The target is a TIGR03086 family protein from Actinomycetota. Its binding site is mostly helical, with nonpolar side chains and several acidic ones lying near the start of the chain.

Target sequence: MEMFERAASAASELARSVRPEQMGLATPCSEWNVAALLEHMAGGPRYLFGALQVGGESVGRWPEPAVIDAVVSRLGEPGALDRRCLSPAGFEWSVAEAVAGTAMDQLIHTWDLAVALGVDRTLDAEVTDAVVSMFLPQMPDVGRQAGFVGPAVEVGADPSPQDVLLGAMGRDPRR

The starting design is a 79-residue minibinder: SRADVRREIKRYLRRIVRLAGKGDYDSASRVARELLKYARENGVRRVDVVRLANEVAAEEGVAPAKIFPLQAKYMVEPD

Predicted starting complex, target first:
């Protein structure tokens, strides 16, 4: 659980720092300004509540901390992680897989948001290690085939795990 | 010793990977719960177990997609 909780909490914390005048800033996602990126990121917990077949609306509105706290609480219930749900690409998988995918999405978009805001873009090293270990090399290609991920970006010699992940996910880590 | 712990974790993972490769996820999950306990008792980080799982899957010729459901559950389970 620590991996997801750390990724989701960091994403919501950074999102809470966004000022109204920043909503129009460009992000590394060419189709999204900050406002659109935040709306997509809000979809992560919403997706997990749906995958768990539980209501999440009574607990607050992302990026309020209560939303992540509620999702983590529901994921800790007996049998929750073994339940079946649909992936964003339309194939069936487990709730555990949905949580792992959402953690990766939150992690990557935290970097995108940090770039747009001009703040420290260093990601949580342990969460990054976990995501790299579970998702690379094969899962970015699945995202590309589904239209969610752009072409891989070459990284330099001796790249950090963060650089490897960002490049695999179609981001230039030097931006 | 740390070498003995790593060797024992790989023994668990070979069982898990072979079972997952055959589609026997019920048995693979049971062995994975034993591995989780063993790794926790020996202070091995979950991410390091996942890395070893990738190594073992490659050694056994088992596709990453076959082990991903168990890796996801292992990483996201409560402590």
């Amino acid at each position: 659980m620590e991996m997801f909780e750390r990724a989701a909490s960091a994403a919501s914390e950074l999102a809470r720092s966004v000022r109204p005048e920043q909503m129009g800033l460009a992000t590394p996602c060419s189709e999204w300004n900050v406002a659109a990126l935040l709306e997509h990121m809000a979809g992560g917990p919403r997706y997990l509540f749906g995958a768990l077949q539980v209501g999440g609306e009574s607990v607050g509105r992302w990026p309020e901390p209560a939303v992540i706290d509620a999702v983590v609480s529901r994921l800790g219930e007996p049998g929750a992680l073994d339940r079946r749900c649909l992936s964003p690409a339309g194939f069936e998988w487990s709730v555990a897989e949905a949580v792992a995918g959402t953690a990766m999405d939150q992690l990557i978009h935290t970097w995108d948001l940090a770039v747009a805001l001009g703040v420290d873009r260093t990601l949580d090293a342990e969460v990054t290690d976990a995501v790299v270990s579970m998702f690379l090399p094969q899962m970015p290609d699945v995202g590309r085939q589904a239209g969610f991920v752009g072409p891989a970006v070459e990284v330099g010699a001796d790249p950090s795990p963060q650089d490897v992940l960002l490049g695999a996910m179609g981001r230039d880590p030097r931006r | 010793s740390r070498a003995d712990v790593r060797r024992e974790i790989k023994r668990y993972l070979r069982r898990i990977v072979r079972l997952a490769g055959k589609g026997d996820y019920d048995s693979a999950s049971r062995v994975a719960r034993e591995l989780l306990k063993y790794a926790r008792e020996n202070g091995v980080r979950r991410v390091d177990v996942v890395r070893l799982a990738n190594e073992v899957a490659a050694e056994e010729g088992v596709a990453p997609a076959k082990i991903f459901p168990l890796q996801a559950k292992y990483m996201v389970e409560p402590d």

All structures and effects described here come from computation, with no experimental measurement. Each candidate is compared with the parent, meaning the best design so far, and mutations always refer to the binder. Initially, binder helix 3 lies against target Asp129 and Ser133, while helix 4 spans target Leu81, Glu97 and Met134.

## Candidate 1: positions 73 and 76

With p.Lys73Val/p.Val76Met, predicted affinity falls sharply. In the parent's helix 4, Lys73 forms a salt bridge with target Asp82, and Val76 nestles among target Leu81, Ala96, Val99 and Ala100. The variant cannot be placed reliably, and either lost charge or added length could be responsible.

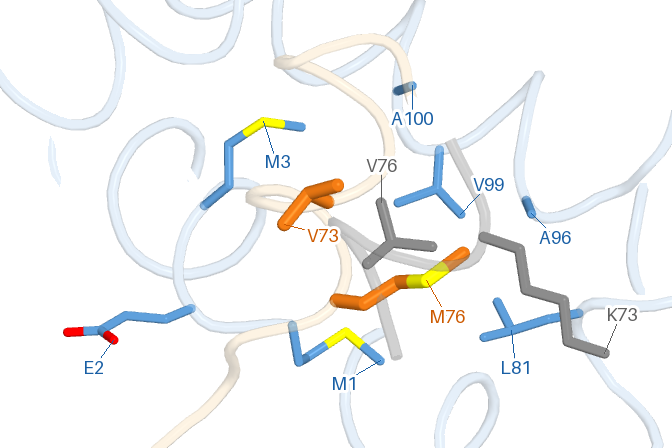
The p.Lys73Val/p.Val76Met variant on the parent's pose, with old side chains gray, new ones orange, and target residues including Leu81 and Val99 blue. Each close-up shows one of several predicted models, with close polar atoms joined by dashes; the text follows the consensus of the predictions, so the two can differ.

## Candidate 2: positions 3 and 73

The pair p.Ala3Glu/p.Lys73Leu brings a large fall in predicted affinity. No dependable binding geometry emerges. Binder Ala3, in helix 1, has no stable target contact, so suspicion rests on removing the Lys73 salt bridge.

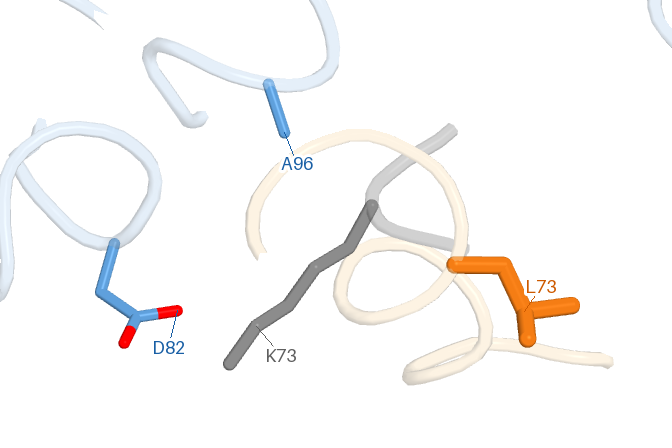
Mutation p.Lys73Leu overlaid on the parent's pose, near target Asp82 and Ala96.

## Candidate 3: position 73

On its own, p.Lys73Leu makes predicted affinity fall steeply. The binder's placement is again uncertain. Leucine cannot pair with target Asp82, which suggests that this parent relies on that charge interaction.

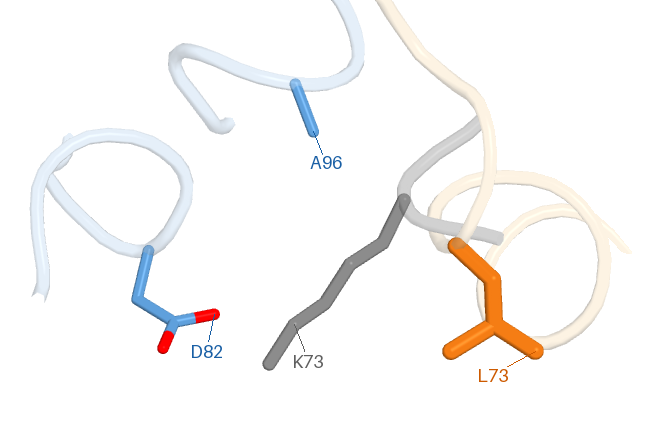
Target Asp82 and Ala96 beside p.Lys73Leu, superimposed on the parent.

## Candidate 4: positions 45, 51 and 68

For p.Arg45Lys/p.Arg51His/p.Phe68Tyr, predicted affinity falls. The parent's loop residue Arg45 pairs with target Glu126, its Arg51 pairs with target Asp129, and its Phe68 rests against target Glu97, Met134 and Phe135. Histidine is mostly neutral and tyrosine adds a polar hydroxyl, but the modelled complex is unreliable and the effects cannot be separated.

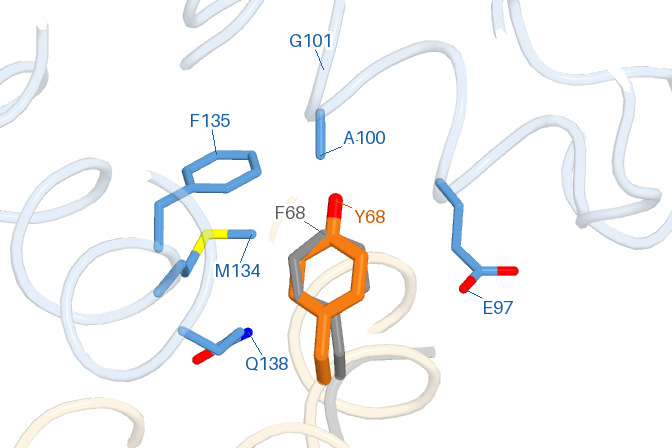
Mutation p.Phe68Tyr among target Glu97, Met134 and Phe135.

## Candidate 5: positions 71 and 73

Combining p.Gln71Ser/p.Lys73Leu sends predicted affinity far down, leaving no trustworthy pose. The parent's Gln71 only grazes target Ser133 and Met134, and shortening it evidently does not offset the loss of binder Lys73.

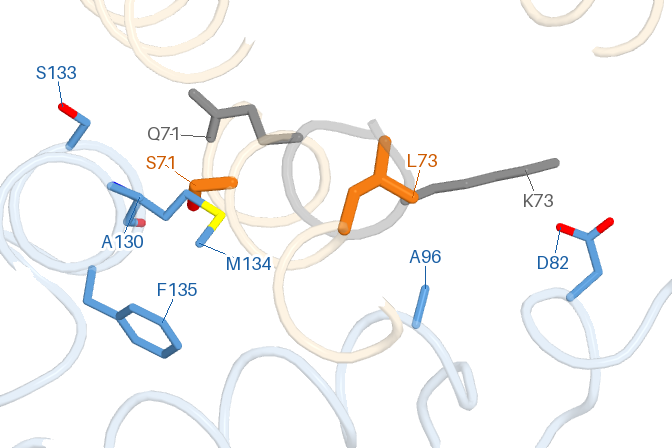
The p.Gln71Ser/p.Lys73Leu variant on the parent's pose, with target Asp82, Ser133 and Met134.

## Candidate 6: positions 51 and 75

With p.Arg51Gln/p.Met75Val, predicted affinity falls heavily, and the pose is unresolved. Glutamine removes the charge facing target Asp129. The parent's Met75 lies against target Met3 and Met134 and makes a backbone hydrogen bond to target Met1. Valine is shorter and less suited to a helix, so both mutations may contribute.

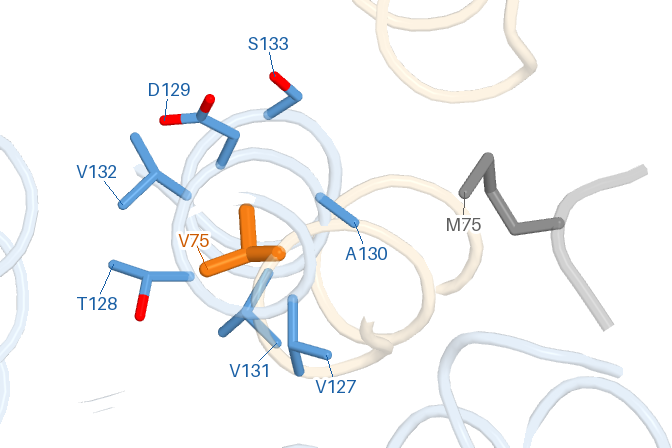
Mutation p.Met75Val overlaid on the parent, with target Val127 through Ser133 drawn.

## Candidate 7: position 72

The mutation p.Ala72His causes a steep fall in predicted affinity. Binder Ala72 sits against target Glu97, where an imidazole ring probably lacks room, though there is no reliable model to confirm a clash.

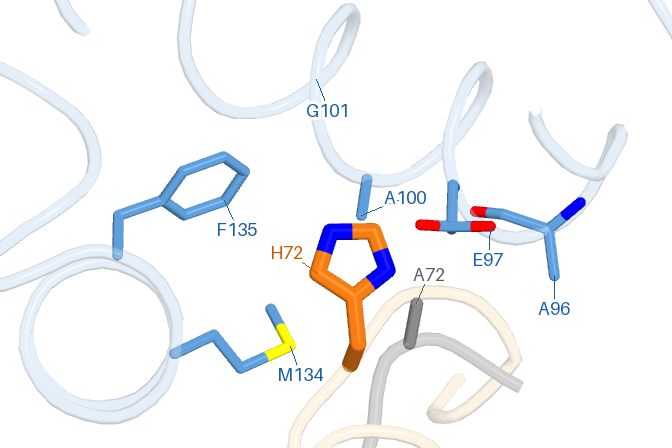
Mutation p.Ala72His on the parent's pose, near target Ala96, Glu97 and Ala100.

## Candidate 8: positions 51 and 76

With p.Arg51Lys/p.Val76Phe, predicted affinity rises. Binder Lys51 retains the salt bridge to target Asp129, without arginine's packing. Binder Phe76 keeps its backbone bond to target Met1 and its contact with target Val99 and Ala100, while trading target Leu81 and Ala96 for Met3, Phe4 and Met134. Binder Pro78 loses contact with target Met1.

The ring's reach across nonpolar surface may help, although neither mutation is tested alone. Both are carried forward.

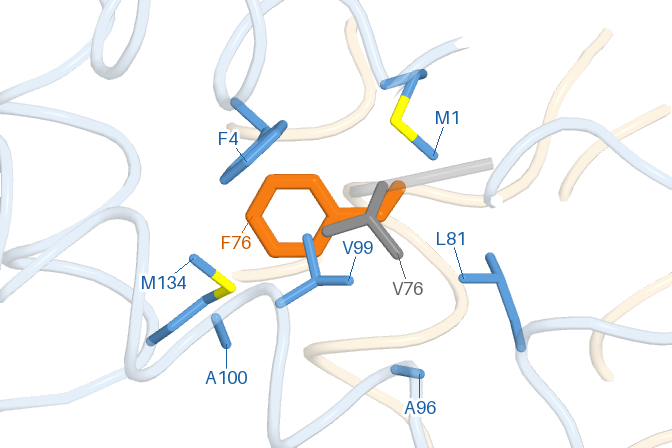
Mutation p.Val76Phe amid target Phe4, Val99, Ala100 and Met134.

## Candidate 9: position 68

After p.Phe68Leu, predicted affinity falls. Leucine still meets target Glu97, Met134 and Phe135, and binder Gln71 and Lys73 even gain packing, so the contacts do not explain the decline. A broad aromatic ring may simply fill this space better.

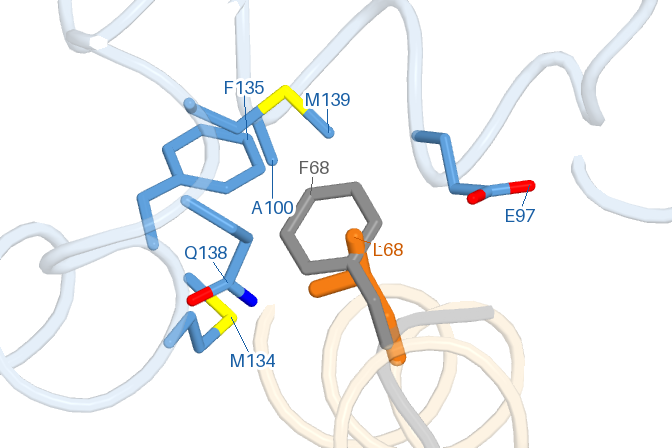
Target Glu97, Met134 and Phe135 around p.Phe68Leu.

## Candidate 10: position 71

Introducing p.Gln71Lys gives a large rise in predicted affinity. Where glutamine only brushes target Met134, lysine lies against it and hydrogen-bonds to the backbone of target Ser133 and Met134. Its long stem and terminal amine plausibly suit a methionine bordered by available carbonyls. Binder Met75 also gains a backbone bond to target Met1, and binder Phe76 shifts its packing from target Met3 to Met1. This candidate becomes the parent.

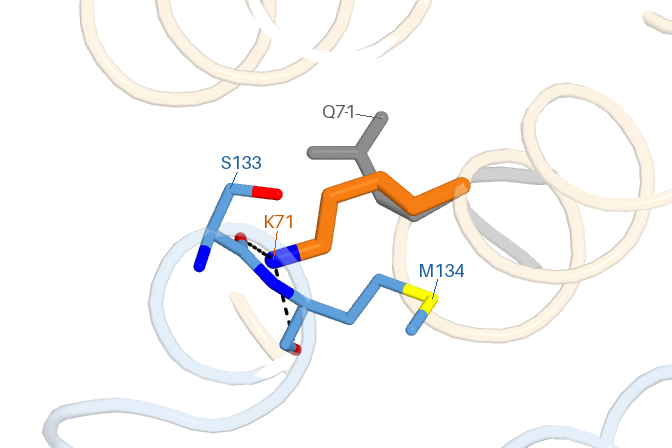
Mutation p.Gln71Lys beside target Ser133 and Met134.

## Candidate 11: positions 73 and 76

Under p.Lys73Leu/p.Phe76Val, predicted affinity falls sharply. Binder Leu73 gives up the bridge to target Asp82 and scarcely reaches target Ala96. Binder Val76 contacts target Leu81, Ala96 and Val99, but lacks the ring's packing against target Met1, Phe4, Ala100 and Met134. Binder Arg33 now pairs with target Asp82, apparently too little compensation, while binder Arg45 releases target Glu126.

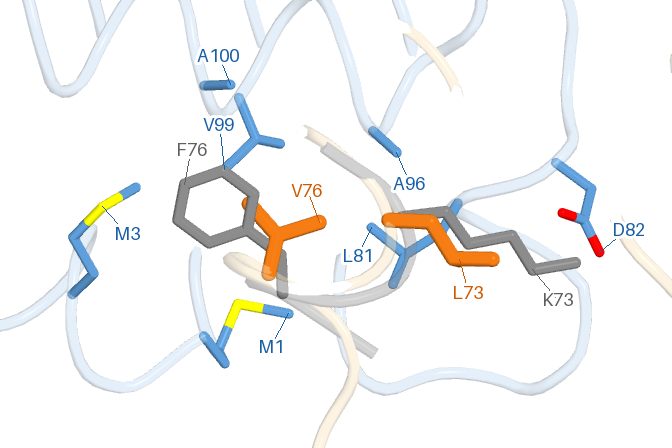
The p.Lys73Leu/p.Phe76Val pair with target Leu81, Asp82, Ala96 and Val99.

## Candidate 12: positions 73, 76 and 77

The triple p.Lys73Phe/p.Phe76Gln/p.Glu77Ser lowers predicted affinity greatly. Binder Phe73 cannot bridge to target Asp82, binder Gln76 puts a polar amide against target Leu81 and Val99, and binder position 77 remains marginal. The binder also shifts, losing its Arg45 salt bridge and its Pro78 contact with target Gly76. No single mutation can be blamed.

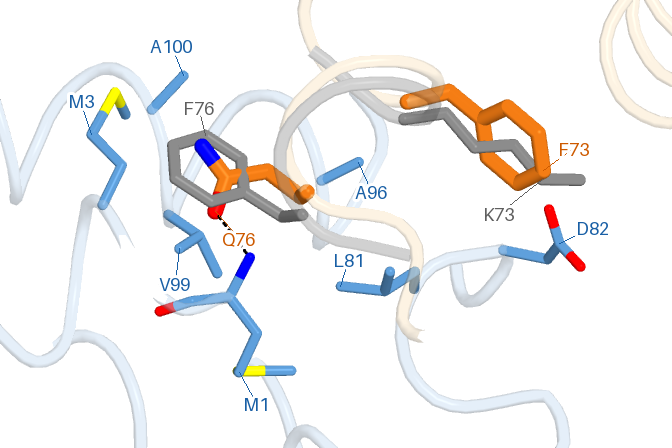
Mutations p.Lys73Phe/p.Phe76Gln near target Leu81, Asp82 and Val99.

## Candidate 13: position 77

With p.Glu77Arg, predicted affinity falls a long way. Either residue in this binder loop only skims target Met1 and Leu81, so direct contacts offer little explanation. The binder does move, perhaps because of the charge reversal.

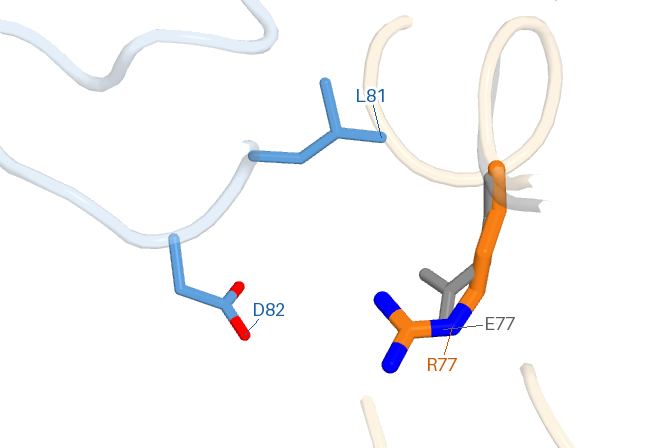
Mutation p.Glu77Arg alongside target Leu81 and Asp82.

## Candidate 14: positions 10, 73 and 76

For p.Lys10Arg/p.Lys73Leu/p.Phe76Val, predicted affinity rises, and all three mutations pass into the parent. Binder Leu73 now settles against target Leu81 and Ala96, and binder Val76 contacts both of those plus target Val99 and Ala100. Binder Arg33 takes over target Asp82, and binder Glu77 gains a backbone bond to target Met1. The binder loses its Arg45 bridge and some packing by Ala72 and Pro78.

Only Arg10 distinguishes this binder from candidate 11, yet that helix 1 residue makes no steady target contact. Its effect is presumably indirect, and the contacts do not reveal how it arises.

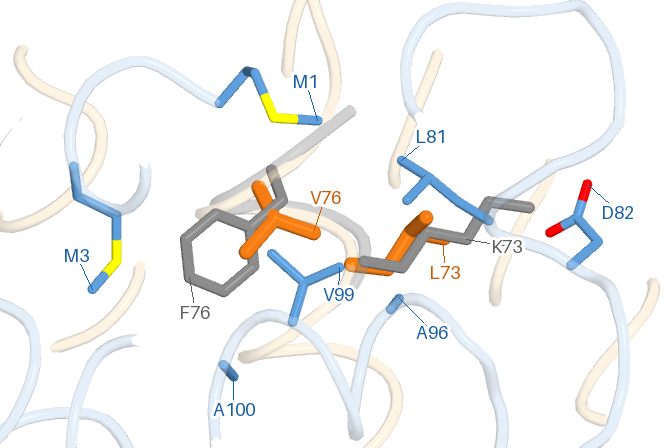
Target Leu81, Asp82, Ala96 and Val99 around p.Lys73Leu/p.Phe76Val.

## Candidate 15: positions 1 and 31

The pair p.Ser1Met/p.Val31Ile produces a large fall in predicted affinity. Neither the binder's N-terminus nor this helix 2 position steadily touches the target, before or after. However, binder Leu73 loses target Ala96 and binder Glu77 loses its backbone bond, possibly through altered packing within the binder.

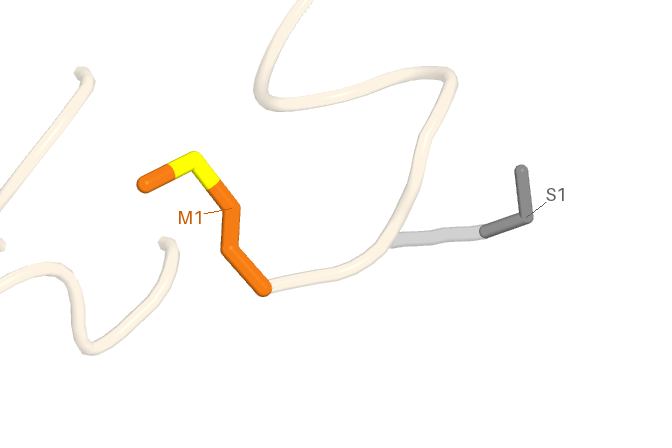
Mutation p.Ser1Met, with the parent laid onto the new pose and no target residue close enough to draw.

## Candidate 16: position 68

With p.Phe68Glu, predicted affinity falls drastically, and no credible pose remains. The parent's Phe68 lies among target Trp93, Glu97, Met134, Phe135 and Met139. Glutamate probably sacrifices that packing while bringing a negative charge beside target Glu97.

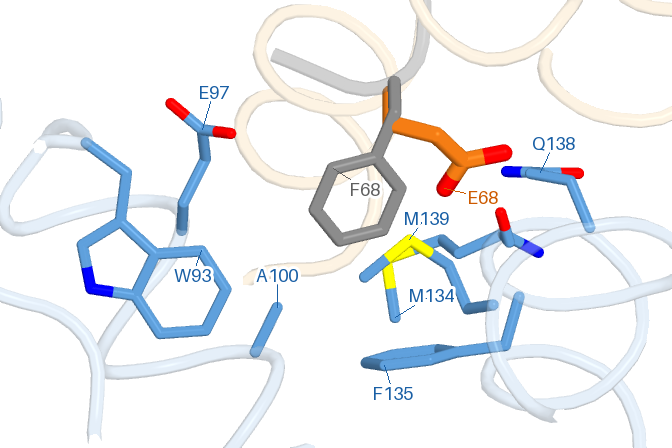
Mutation p.Phe68Glu on the parent's pose, among target Trp93, Glu97, Phe135 and Met139.

## Candidate 17: position 76

Following p.Val76Glu, predicted affinity falls. Glutamate adds a hydrogen bond to the backbone of target Met1 and touches target Met1, Met3 and Val99, but leaves target Leu81, Ala96 and Ala100. Binder Ala72 and Pro78 gain packing, while binder Met75 loses target Met3 and binder Glu77 loses its backbone bond. A charge seems poorly suited to this nonpolar patch.

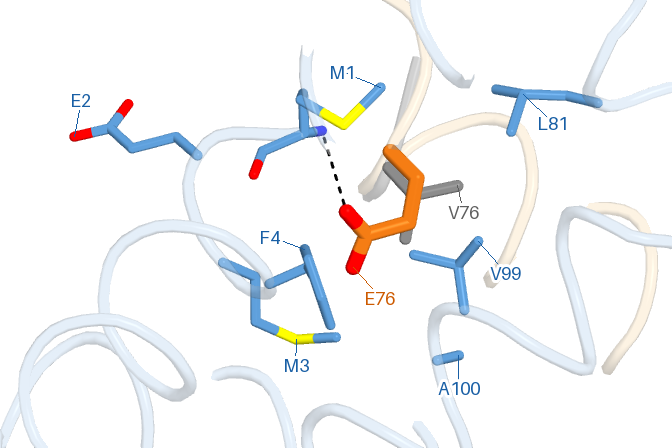
Mutation p.Val76Glu near target Met1, Met3 and Val99.

## What the predictions favor

Candidate 14 is the best overall, with a confidently modelled interface and predicted affinity far above the start. It carries p.Lys10Arg/p.Arg51Lys/p.Gln71Lys/p.Lys73Leu, and position 76 is valine once more.

Its sequence: SRADVRREIRRYLRRIVRLAGKGDYDSASRVARELLKYARENGVRRVDVVKLANEVAAEEGVAPAKIFPLKALYMVEPD

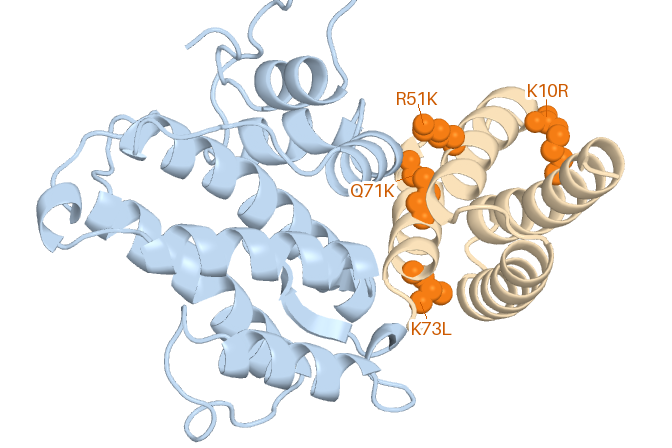
The whole final complex, with the target pale blue, the binder pale orange and side chains that differ from the start as orange spheres.

The predictions favor an interface carried by binder helix 4: phenylalanine at 68, a small alanine at 72, and lysine at 71 reaching the target backbone, which is the clearest single gain. Binder Met75 and a nonpolar residue at 76, valine or phenylalanine depending on context, cover hydrophobic surface, while the backbone of residues 75 to 77 bonds to target Met1. On helix 3, the best designs keep a positive residue at 51 facing target Asp129.

Every parent also gives target Asp82 a positive partner, either binder Lys73 or Arg33. Leucine at 73 is favored only in the background containing binder Arg10, so it should not be copied alone. The predictions argue against acids at binder positions 68 and 76, leucine at 68, bulk at 72 and arginine at 77, and against assuming that mutations away from the interface are harmless.